Scientist: The target is the toxin HicA from Campylobacterales: MASKDKLLKRIQNNPKAVSFADLQKLLEYNGFVLDRVKGSHHTFYKGDITFTIPYRKPVKEIYVKIALKFIQGDNQ
The starting nanobody, numbered sequentially like the target, is: QVQLVESGGGLVQAGGSLRLSCAASGFISVKDVQYWYRQAPGKEREWVAAILSGLGFEEYADSVKGRFTISRDNAKNTVYLQMNSLKPEDTAVYYCYVETRDEYWGQGTQVTVSA

Co-folded model of the target and the binder:
Amino acid sequence: MASKDKLLKRIQNNPKAVSFADLQKLLEYNGFVLDRVKGSHHTFYKGDITFTIPYRKPVKEIYVKIALKFIQGDNQ
Amino acid sequence: QVQLVESGGGLVQAGGSLRLSCAASGFISVKDVQYWYRQAPGKEREWVAAILSGLGFEEYADSVKGRFTISRDNAKNTVYLQMNSLKPEDTAVYYCYVETRDEYWGQGTQVTVSA
Repeated sequence: MASKDKLLKRIQNNPKAVSFADLQKLLEYNGFVLDRVKGSHHTFYKGDITFTIPYRKPVKEIYVKIALKFIQGDNQ
Repeated sequence: QVQLVESGGGLVQAGGSLRLSCAASGFISVKDVQYWYRQAPGKEREWVAAILSGLGFEEYADSVKGRFTISRDNAKNTVYLQMNSLKPEDTAVYYCYVETRDEYWGQGTQVTVSA
């Protein structure tokens, strides 16, 4: 199993305890690019998707769930 | 450019209901996440609900789950927050928010829930 697949499974199994670094890696593995940082707000984009995540330890679960929804629902 | 205008706030007794509207001018994609946040006096702004209509995604903060419903009318370019079984703890200024390439916030609408 590739390291990005292991990361995805870890995040899916515990979306309440996800570090920002791991969520960023997951997004980047799936074609998102960090566009800008304004304060705590980190904005990623992929095609016509724009998605901003506030930095926090851990990341608020809602943003993890949204990220997973984009990755699982967006067939490239 | 996107402008967001909230409406539907007001004074209501505990147990009552309100429906907030967030009308947008300008293009919002079905792949853009739309949110409701709220801020009570002296507290940090907190997330309440999110909708991603293009993927059938709706989520709620634990404190409002089962009582609040977020929905979107694409033809009217409007997001709603139906708030039922309101509690005094729900008293706050409610903000809608969307991010496209830029961040857009509404000006807020006051909800006051009296005991």

Colleague: Everything here, structures and binding outcomes alike, comes from a structure prediction model; none of it was measured.

Scientist: The first variant makes two replacements in CDR2, L to F at position 52 and L to F at position 55. Are they expected to be affinity-enhancing or affinity-reducing?

Colleague: Expected to be reducing, so the parent stays. In the parent, L52 packs against the target's F70, while L55 lies along K69, F70 and G73 and makes a backbone hydrogen bond to K69. The variant yields no reliable pose, so its contacts can't explain the result. Extra aromatic bulk may be hard to fit here.

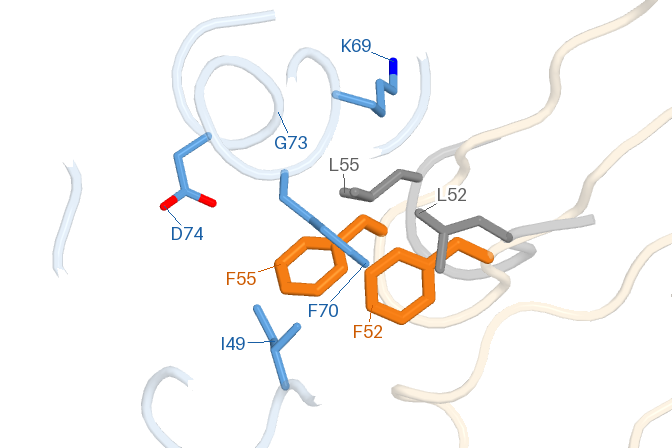
Close-up of L to F at positions 52 and 55 (old side chains gray, new ones orange), with target residues I49, K69, F70, G73 and D74 in blue. Here and below, any dashes link polar atoms that lie close in one sampled model; a bond that most other predictions lack is treated as absent in the text.

Scientist: True or false: L to M at position 52 with F to Y at position 57, also in CDR2, is predicted to make a weaker binder.

Colleague: True, weaker is the prediction, and the parent is kept. Its F57 covers I62, K65, I66 and K69 on the target, next to L52 on F70. Again the modelled pose can't be trusted, so the cause is open. Tyrosine's added polar group may suit this largely greasy patch less well.

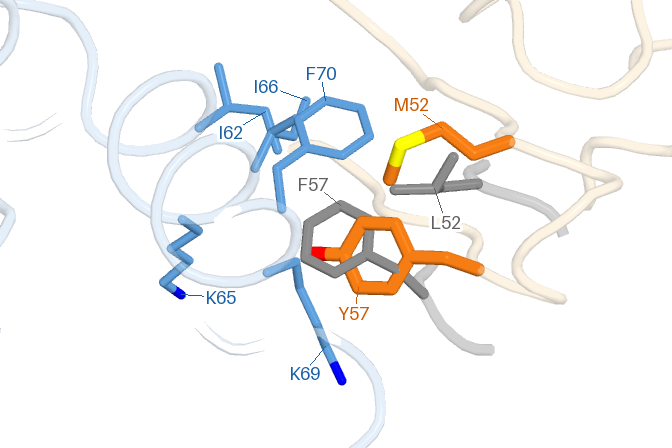
Close-up of L to M at position 52 and F to Y at position 57, with target residues I62, K65, I66, K69 and F70.

Scientist: Next, D to A at position 32 in CDR1 and L to I at position 52. Is the pair likely to strengthen binding?

Colleague: Yes, the prediction is a stronger binder, and both replacements carry forward into a new parent. The contacts don't say why. Position 32 has no steady target contact before or after, and I52 rests on F70 just as L52 did. Isoleucine at least keeps that contact greasy.

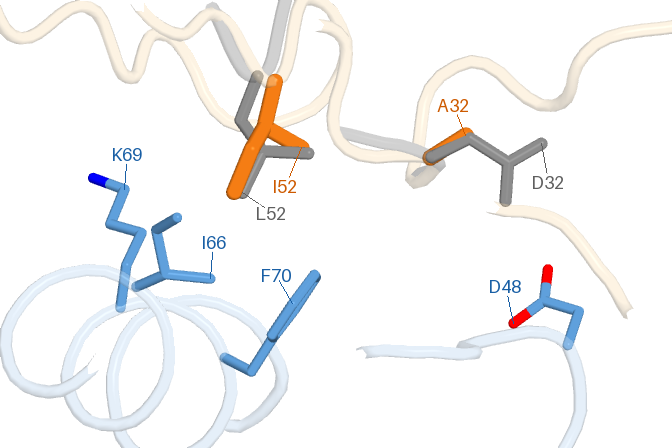
Close-up of D to A at position 32 and L to I at position 52, with target residues D48, I66, K69 and F70.

Scientist: Should I expect A to G at position 50 in CDR2, plus R to K at position 101 in CDR3, to leave predicted binding intact, or change it?

Colleague: Change it, much for the worse by prediction; the parent stands. A50 only grazes the target's I62, and G50 loses even that. R101 has a salt bridge with D35 and a backbone hydrogen bond to R36; K101 keeps only the second. Losing the charge pairing may hurt, but the two replacements can't be separated.

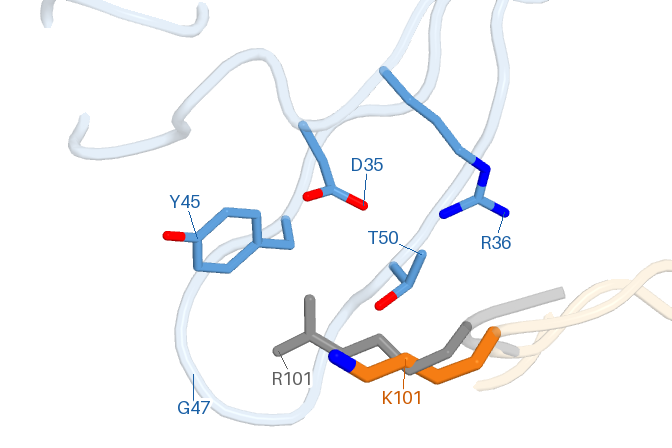
Close-up of R to K at position 101, with target residues D35, R36, Y45, G47 and T50.

Scientist: Is F to V at position 57, together with T to S at position 100 in CDR3, a favourable change for predicted binding?

Colleague: Unfavourable, with a large predicted loss, so the parent remains. F57 spans I62, K65, I66 and K69, whereas V57 reaches only K69. The backbone hydrogen bond from L55 to K69 goes too. At position 100, light touches on R36 and T50 shrink to T50 alone. Valine is probably too small to cover the patch.

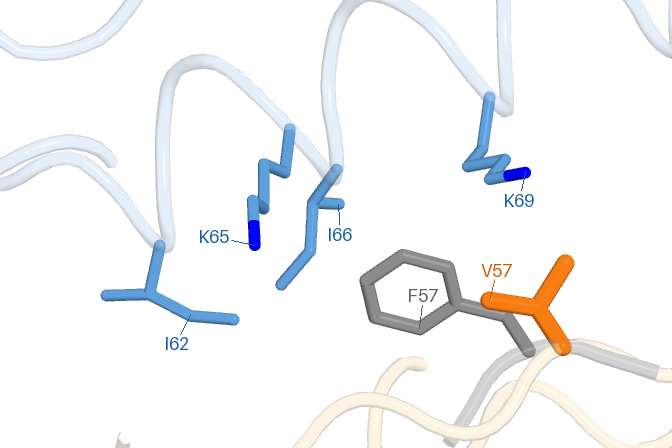
Close-up of F to V at position 57, with target residues I62, K65, I66 and K69.

Scientist: Are V to P at position 33 in CDR1 and E to S at position 99 in CDR3 tolerated without loss of predicted affinity?

Colleague: Yes, and predicted affinity even improves; both join the parent. P33 keeps V33's contacts with I66 and F70 and adds F51. E99 packs on F51 and T52 and its side chain hydrogen-bonds to T52, both backbone and side chain. S99 drops the packing but keeps both bonds. Elsewhere, K31 now packs on D48, I52 reaches I66, and D102 forms a salt bridge with R36. The wider nonpolar contact may help, though credit can't be divided.

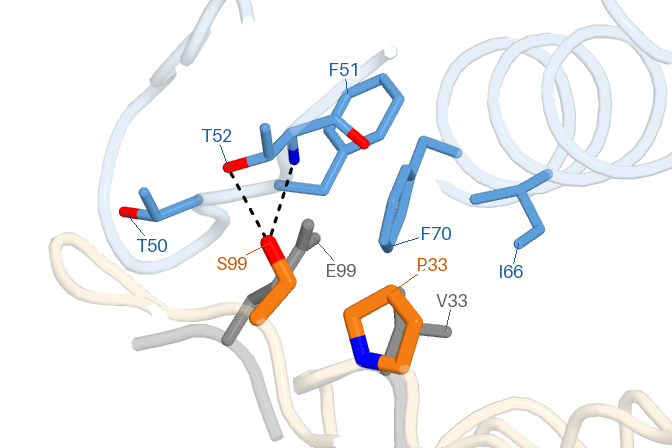
Close-up of V to P at position 33 and E to S at position 99, with target residues T50, F51, T52, I66 and F70.

Scientist: Staying in CDR3, are T to V at position 100 and E to G at position 103 expected to enhance or reduce affinity?

Colleague: Expected to reduce it, leaving the parent in place. E103 packs on the target's H41 and hydrogen-bonds to it; G103, with no side chain, makes no steady contact. T100's light touches on T43, T50 and T52 dwindle to T50. K31's packing on D48 and R101's salt bridge with D35 also vanish. The missing H41 contact is a plausible cause.

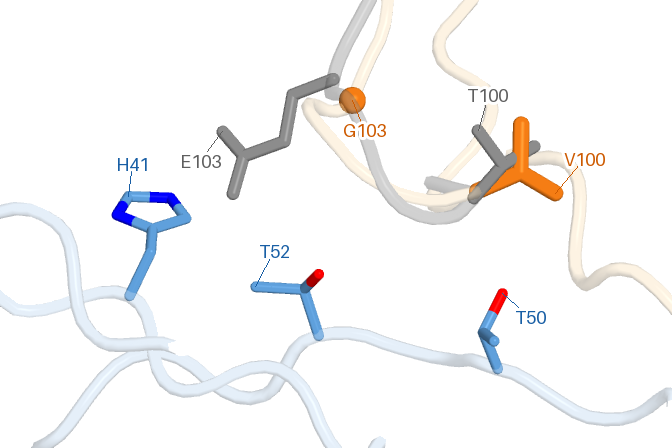
Close-up of T to V at position 100 and E to G at position 103, with target residues H41, T50 and T52.

Scientist: True or false: K to Y at position 31 in CDR1, with E to N at position 103, is predicted to weaken binding.

Colleague: True, weaker by prediction, and the parent holds. K31 pairs its charge with D48 and packs on D48 and I49. Y31 merely brushes F70. N103 swaps the hydrogen bond to H41 for one to T52. Tyrosine has no positive charge to offer D48, which may matter, but both positions changed.

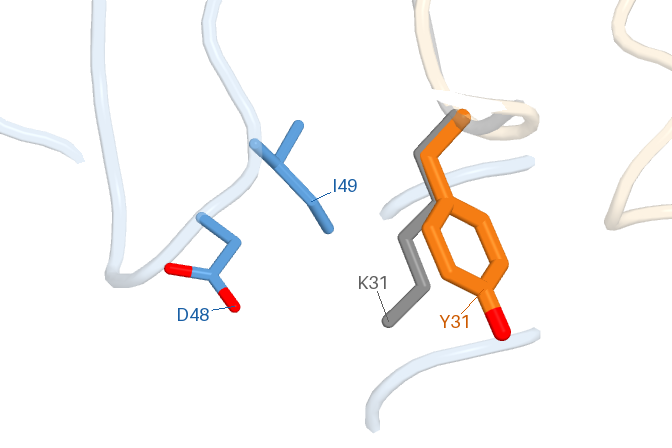
Close-up of K to Y at position 31, with target residues D48 and I49.

Scientist: What about P at both 101 and 102 in CDR3, that is, R to P at position 101 and D to P at position 102? Is that likely to strengthen binding?

Colleague: No, it probably weakens it, and the parent is unchanged. R101's salt bridge with D35 and backbone hydrogen bond to R36 disappear, as does D102's salt bridge with R36. P101 packs on T43 and T50, and P102 touches nothing steadily. S99 trades its side-chain bond to T52's backbone for a backbone bond to T52. Proline can't supply either charge, a likely part of the loss.

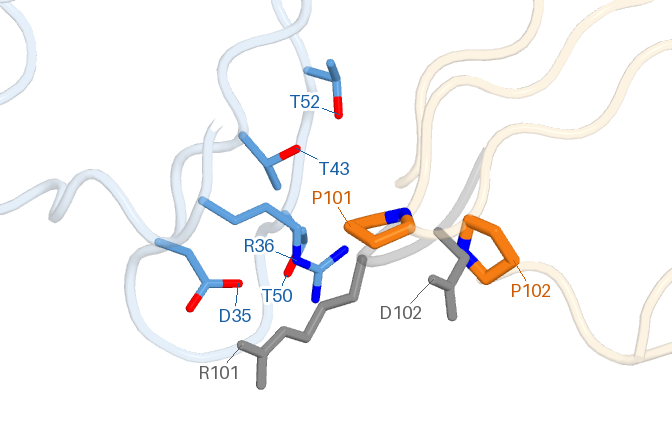
Close-up of R to P at position 101 and D to P at position 102, with target residues D35, R36, T43, T50 and T52.

Scientist: Should I expect D to G at position 102 and E to L at position 103 to leave predicted binding intact, or change it?

Colleague: Leave it about intact by prediction, with no reason to replace the parent. G102 only skims R36, where D102 has a salt bridge. L103 gives up the hydrogen bond to H41 but packs on H41 and T52. That greasy packing may make up for the lost polar contact.

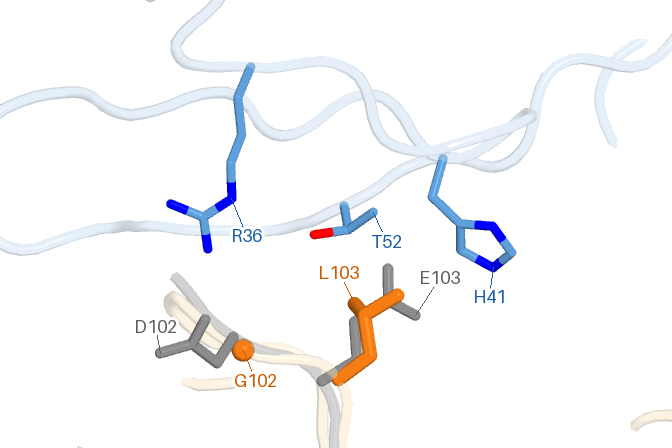
Close-up of D to G at position 102 and E to L at position 103, with target residues R36, H41 and T52.

Scientist: Now D to G at position 102 again, this time with Q to S at position 34 in CDR1. Is this favourable for predicted binding?

Colleague: Neutral, neither favourable nor harmful by prediction; the parent stays. Position 34 has no steady target contact with either residue. G102 again loses the salt bridge with R36, leaving a faint touch. With two neutral results, that bridge looks dispensable, perhaps because it adds little overall.

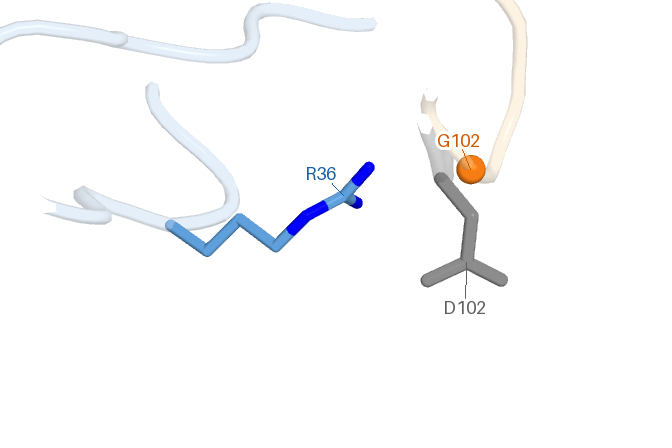
Close-up of D to G at position 102, with target residue R36.

Scientist: Is K to R at position 31, alongside T to A at position 100, tolerated without loss of predicted affinity?

Colleague: Yes, tolerated, with predicted affinity about unchanged and the parent retained. R31 keeps the salt bridge with D48 and the packing on I49, as expected when the positive charge is preserved. A100 grazes R36 and T50. Yet S99's bond to T52's backbone and the salt bridges from R101 to D35 and D102 to R36 are all lost, so counting contacts alone would mislead here.

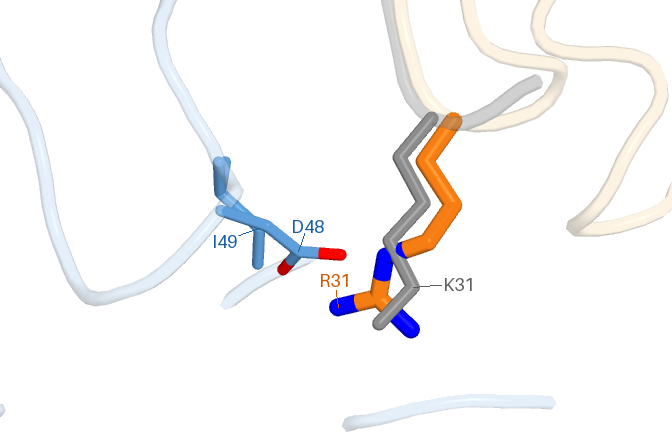
Close-up of K to R at position 31, with target residues D48 and I49.

Scientist: Is K to Y at position 31 with F to G at position 57 expected to be affinity-enhancing or affinity-reducing?

Colleague: Expected to be strongly reducing, so the parent persists. Y31 packs on I49 but loses D48. G57 barely meets K69, where F57 covers I62, K65, I66 and K69. L55's backbone bond to K69 is gone. Y35 gains I62, and I52 and E59 gain K69, evidently not enough. Removing the whole aromatic side chain probably costs most, though the pair is not separated.

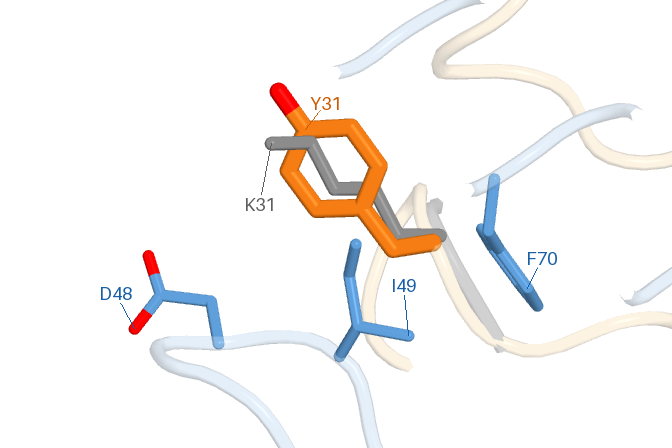
Close-up of K to Y at position 31, with target residues D48, I49 and F70.

Scientist: True or false: Y to A at position 97 and T to S at position 100, both in CDR3, are predicted to make a weaker binder.

Colleague: False; predicted binding barely shifts, and the parent is not replaced. Y97 only grazes T52, so A97 has little to lose. S100 gains a backbone hydrogen bond to T52, while E103 loses its packing on H41. Small changes at the edge of the contact would fit a flat result.

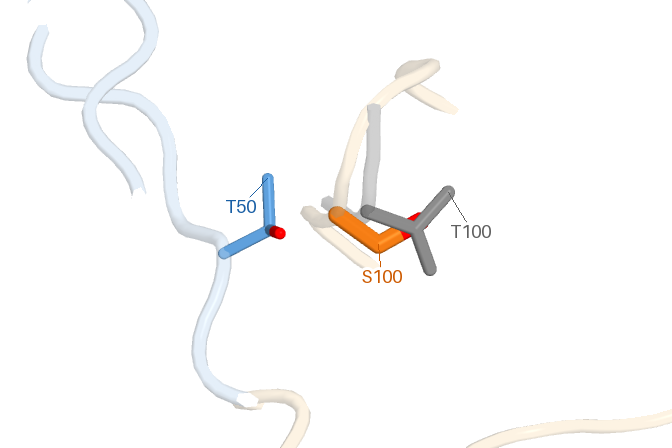
Close-up of T to S at position 100, with target residue T50.

Scientist: Back in CDR2, is I to R at position 52 with L to Y at position 55 likely to strengthen binding?

Colleague: No, it probably weakens it greatly, and the parent stays. I52 packs on I66 and F70; L55 packs on K69 and F70 and has its backbone bond to K69. No dependable pose emerges for the variant, so contacts can't settle the cause. A charged arginine is a poor match for the greasy I66 and F70.

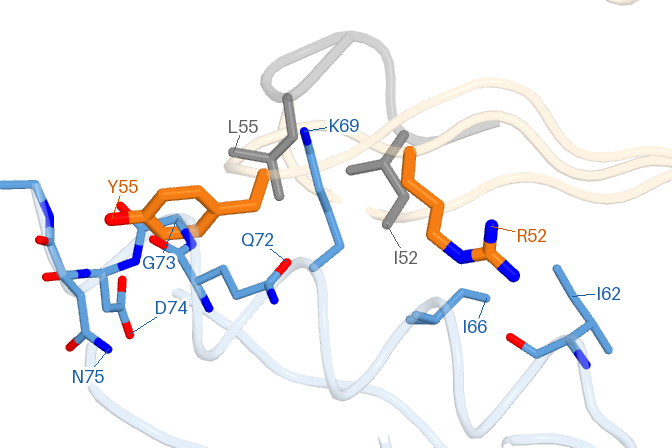
Close-up of I to R at position 52 and L to Y at position 55, laid onto the earlier design's pose, with target residues I62, I66, K69, Q72, G73, D74, N75 and Q76.

Scientist: Should I expect K to R at position 31 and E to G at position 103 to leave predicted binding intact, or change it?

Colleague: Change it, for the worse by prediction; the parent is kept. R31 still pairs with D48 and packs on I49, as it did in the neutral variant with A100. G103 has no steady contact, losing H41 entirely. That comparison points to the glycine, though it isn't tested alone.

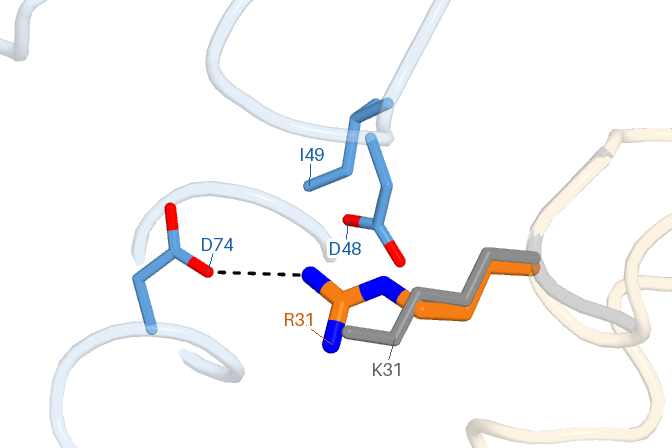
Close-up of K to R at position 31, with target residues D48, I49 and D74.

Scientist: Is I to D at position 52, with Y to L at position 97, favourable for predicted binding?

Colleague: Unfavourable, by a large predicted margin, and the parent stands. D52 keeps F70 but loses I66, and L97 loses the faint touch on T52. Also gone are K31's salt bridge with D48, A50's packing on I62 and L55's backbone bond to K69. Since A97 was harmless earlier, the acidic residue in a greasy spot is the likelier culprit.

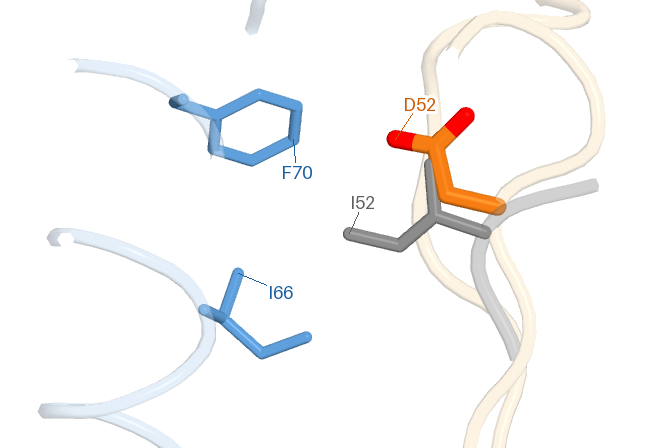
Close-up of I to D at position 52, with target residues I66 and F70.

Scientist: Are I to Y at position 52 and F to M at position 57 tolerated without loss of predicted affinity?

Colleague: No, much predicted affinity is lost, and the parent is retained. I52 sits on I66 and F70, and F57 on I62, K65, I66 and K69. The variant's pose is too uncertain to show what replaces those contacts. Tyrosine may be too bulky at 52, and methionine lacks phenylalanine's flat ring at 57.

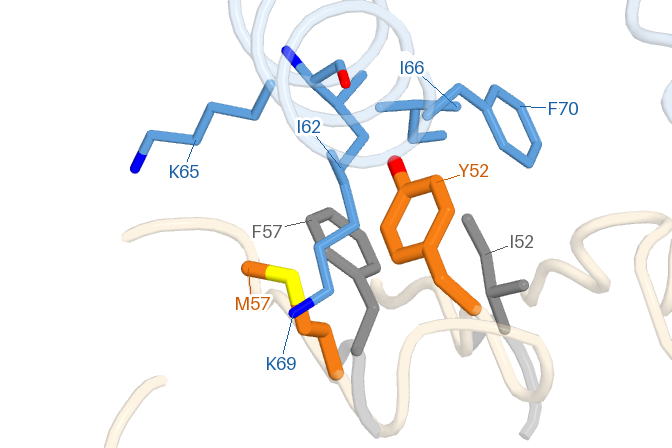
Close-up of I to Y at position 52 and F to M at position 57, laid onto the earlier design's pose, with target residues I62, K65, I66, K69 and F70.

Scientist: Which design is best overall, then?

Colleague: The parent carrying A32, P33, I52 and S99, predicted to bind far better than the start: QVQLVESGGGLVQAGGSLRLSCAASGFISVKAPQYWYRQAPGKEREWVAAIISGLGFEEYADSVKGRFTISRDNAKNTVYLQMNSLKPEDTAVYYCYVSTRDEYWGQGTQVTVSA

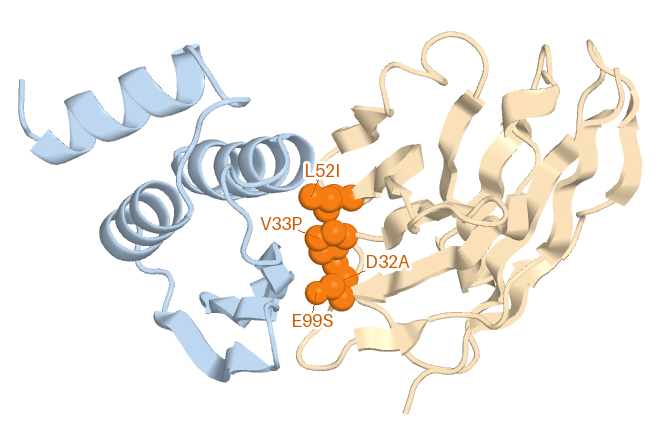
The whole final complex, with the target pale blue, the binder pale orange, and the side chains that differ from the start shown as orange spheres.

Scientist: What does this target want from a binder?

Colleague: The predictions favor a greasy CDR2 surface against the helices. Position 57 wants phenylalanine: every variant that replaces it fares worse, though always with a partner change. Position 52 wants a compact nonpolar side chain, isoleucine in the best design; avoid charge there, and be wary of aromatics. Leucine at 55 is worth keeping, since both aromatic swaps come with losses. Proline at 33 suits F51, I66 and F70.

Around that core, position 31 favors a positive charge facing D48: arginine can stand in for lysine, while tyrosine appears only in weaker variants. Position 103 needs a side chain that reaches H41, glutamate or perhaps leucine, not glycine. Serine at 99 serves T52 well. Keep arginine at 101, with some doubt, because its bridge to D35 can vanish without predicted harm. Positions 97, 100 and 102 look more forgiving, though proline at 102 appears only in a weaker pair. Y35, Y37, W47 and E59 also touch the helices, with E59 pairing with K65, but no variant tests them.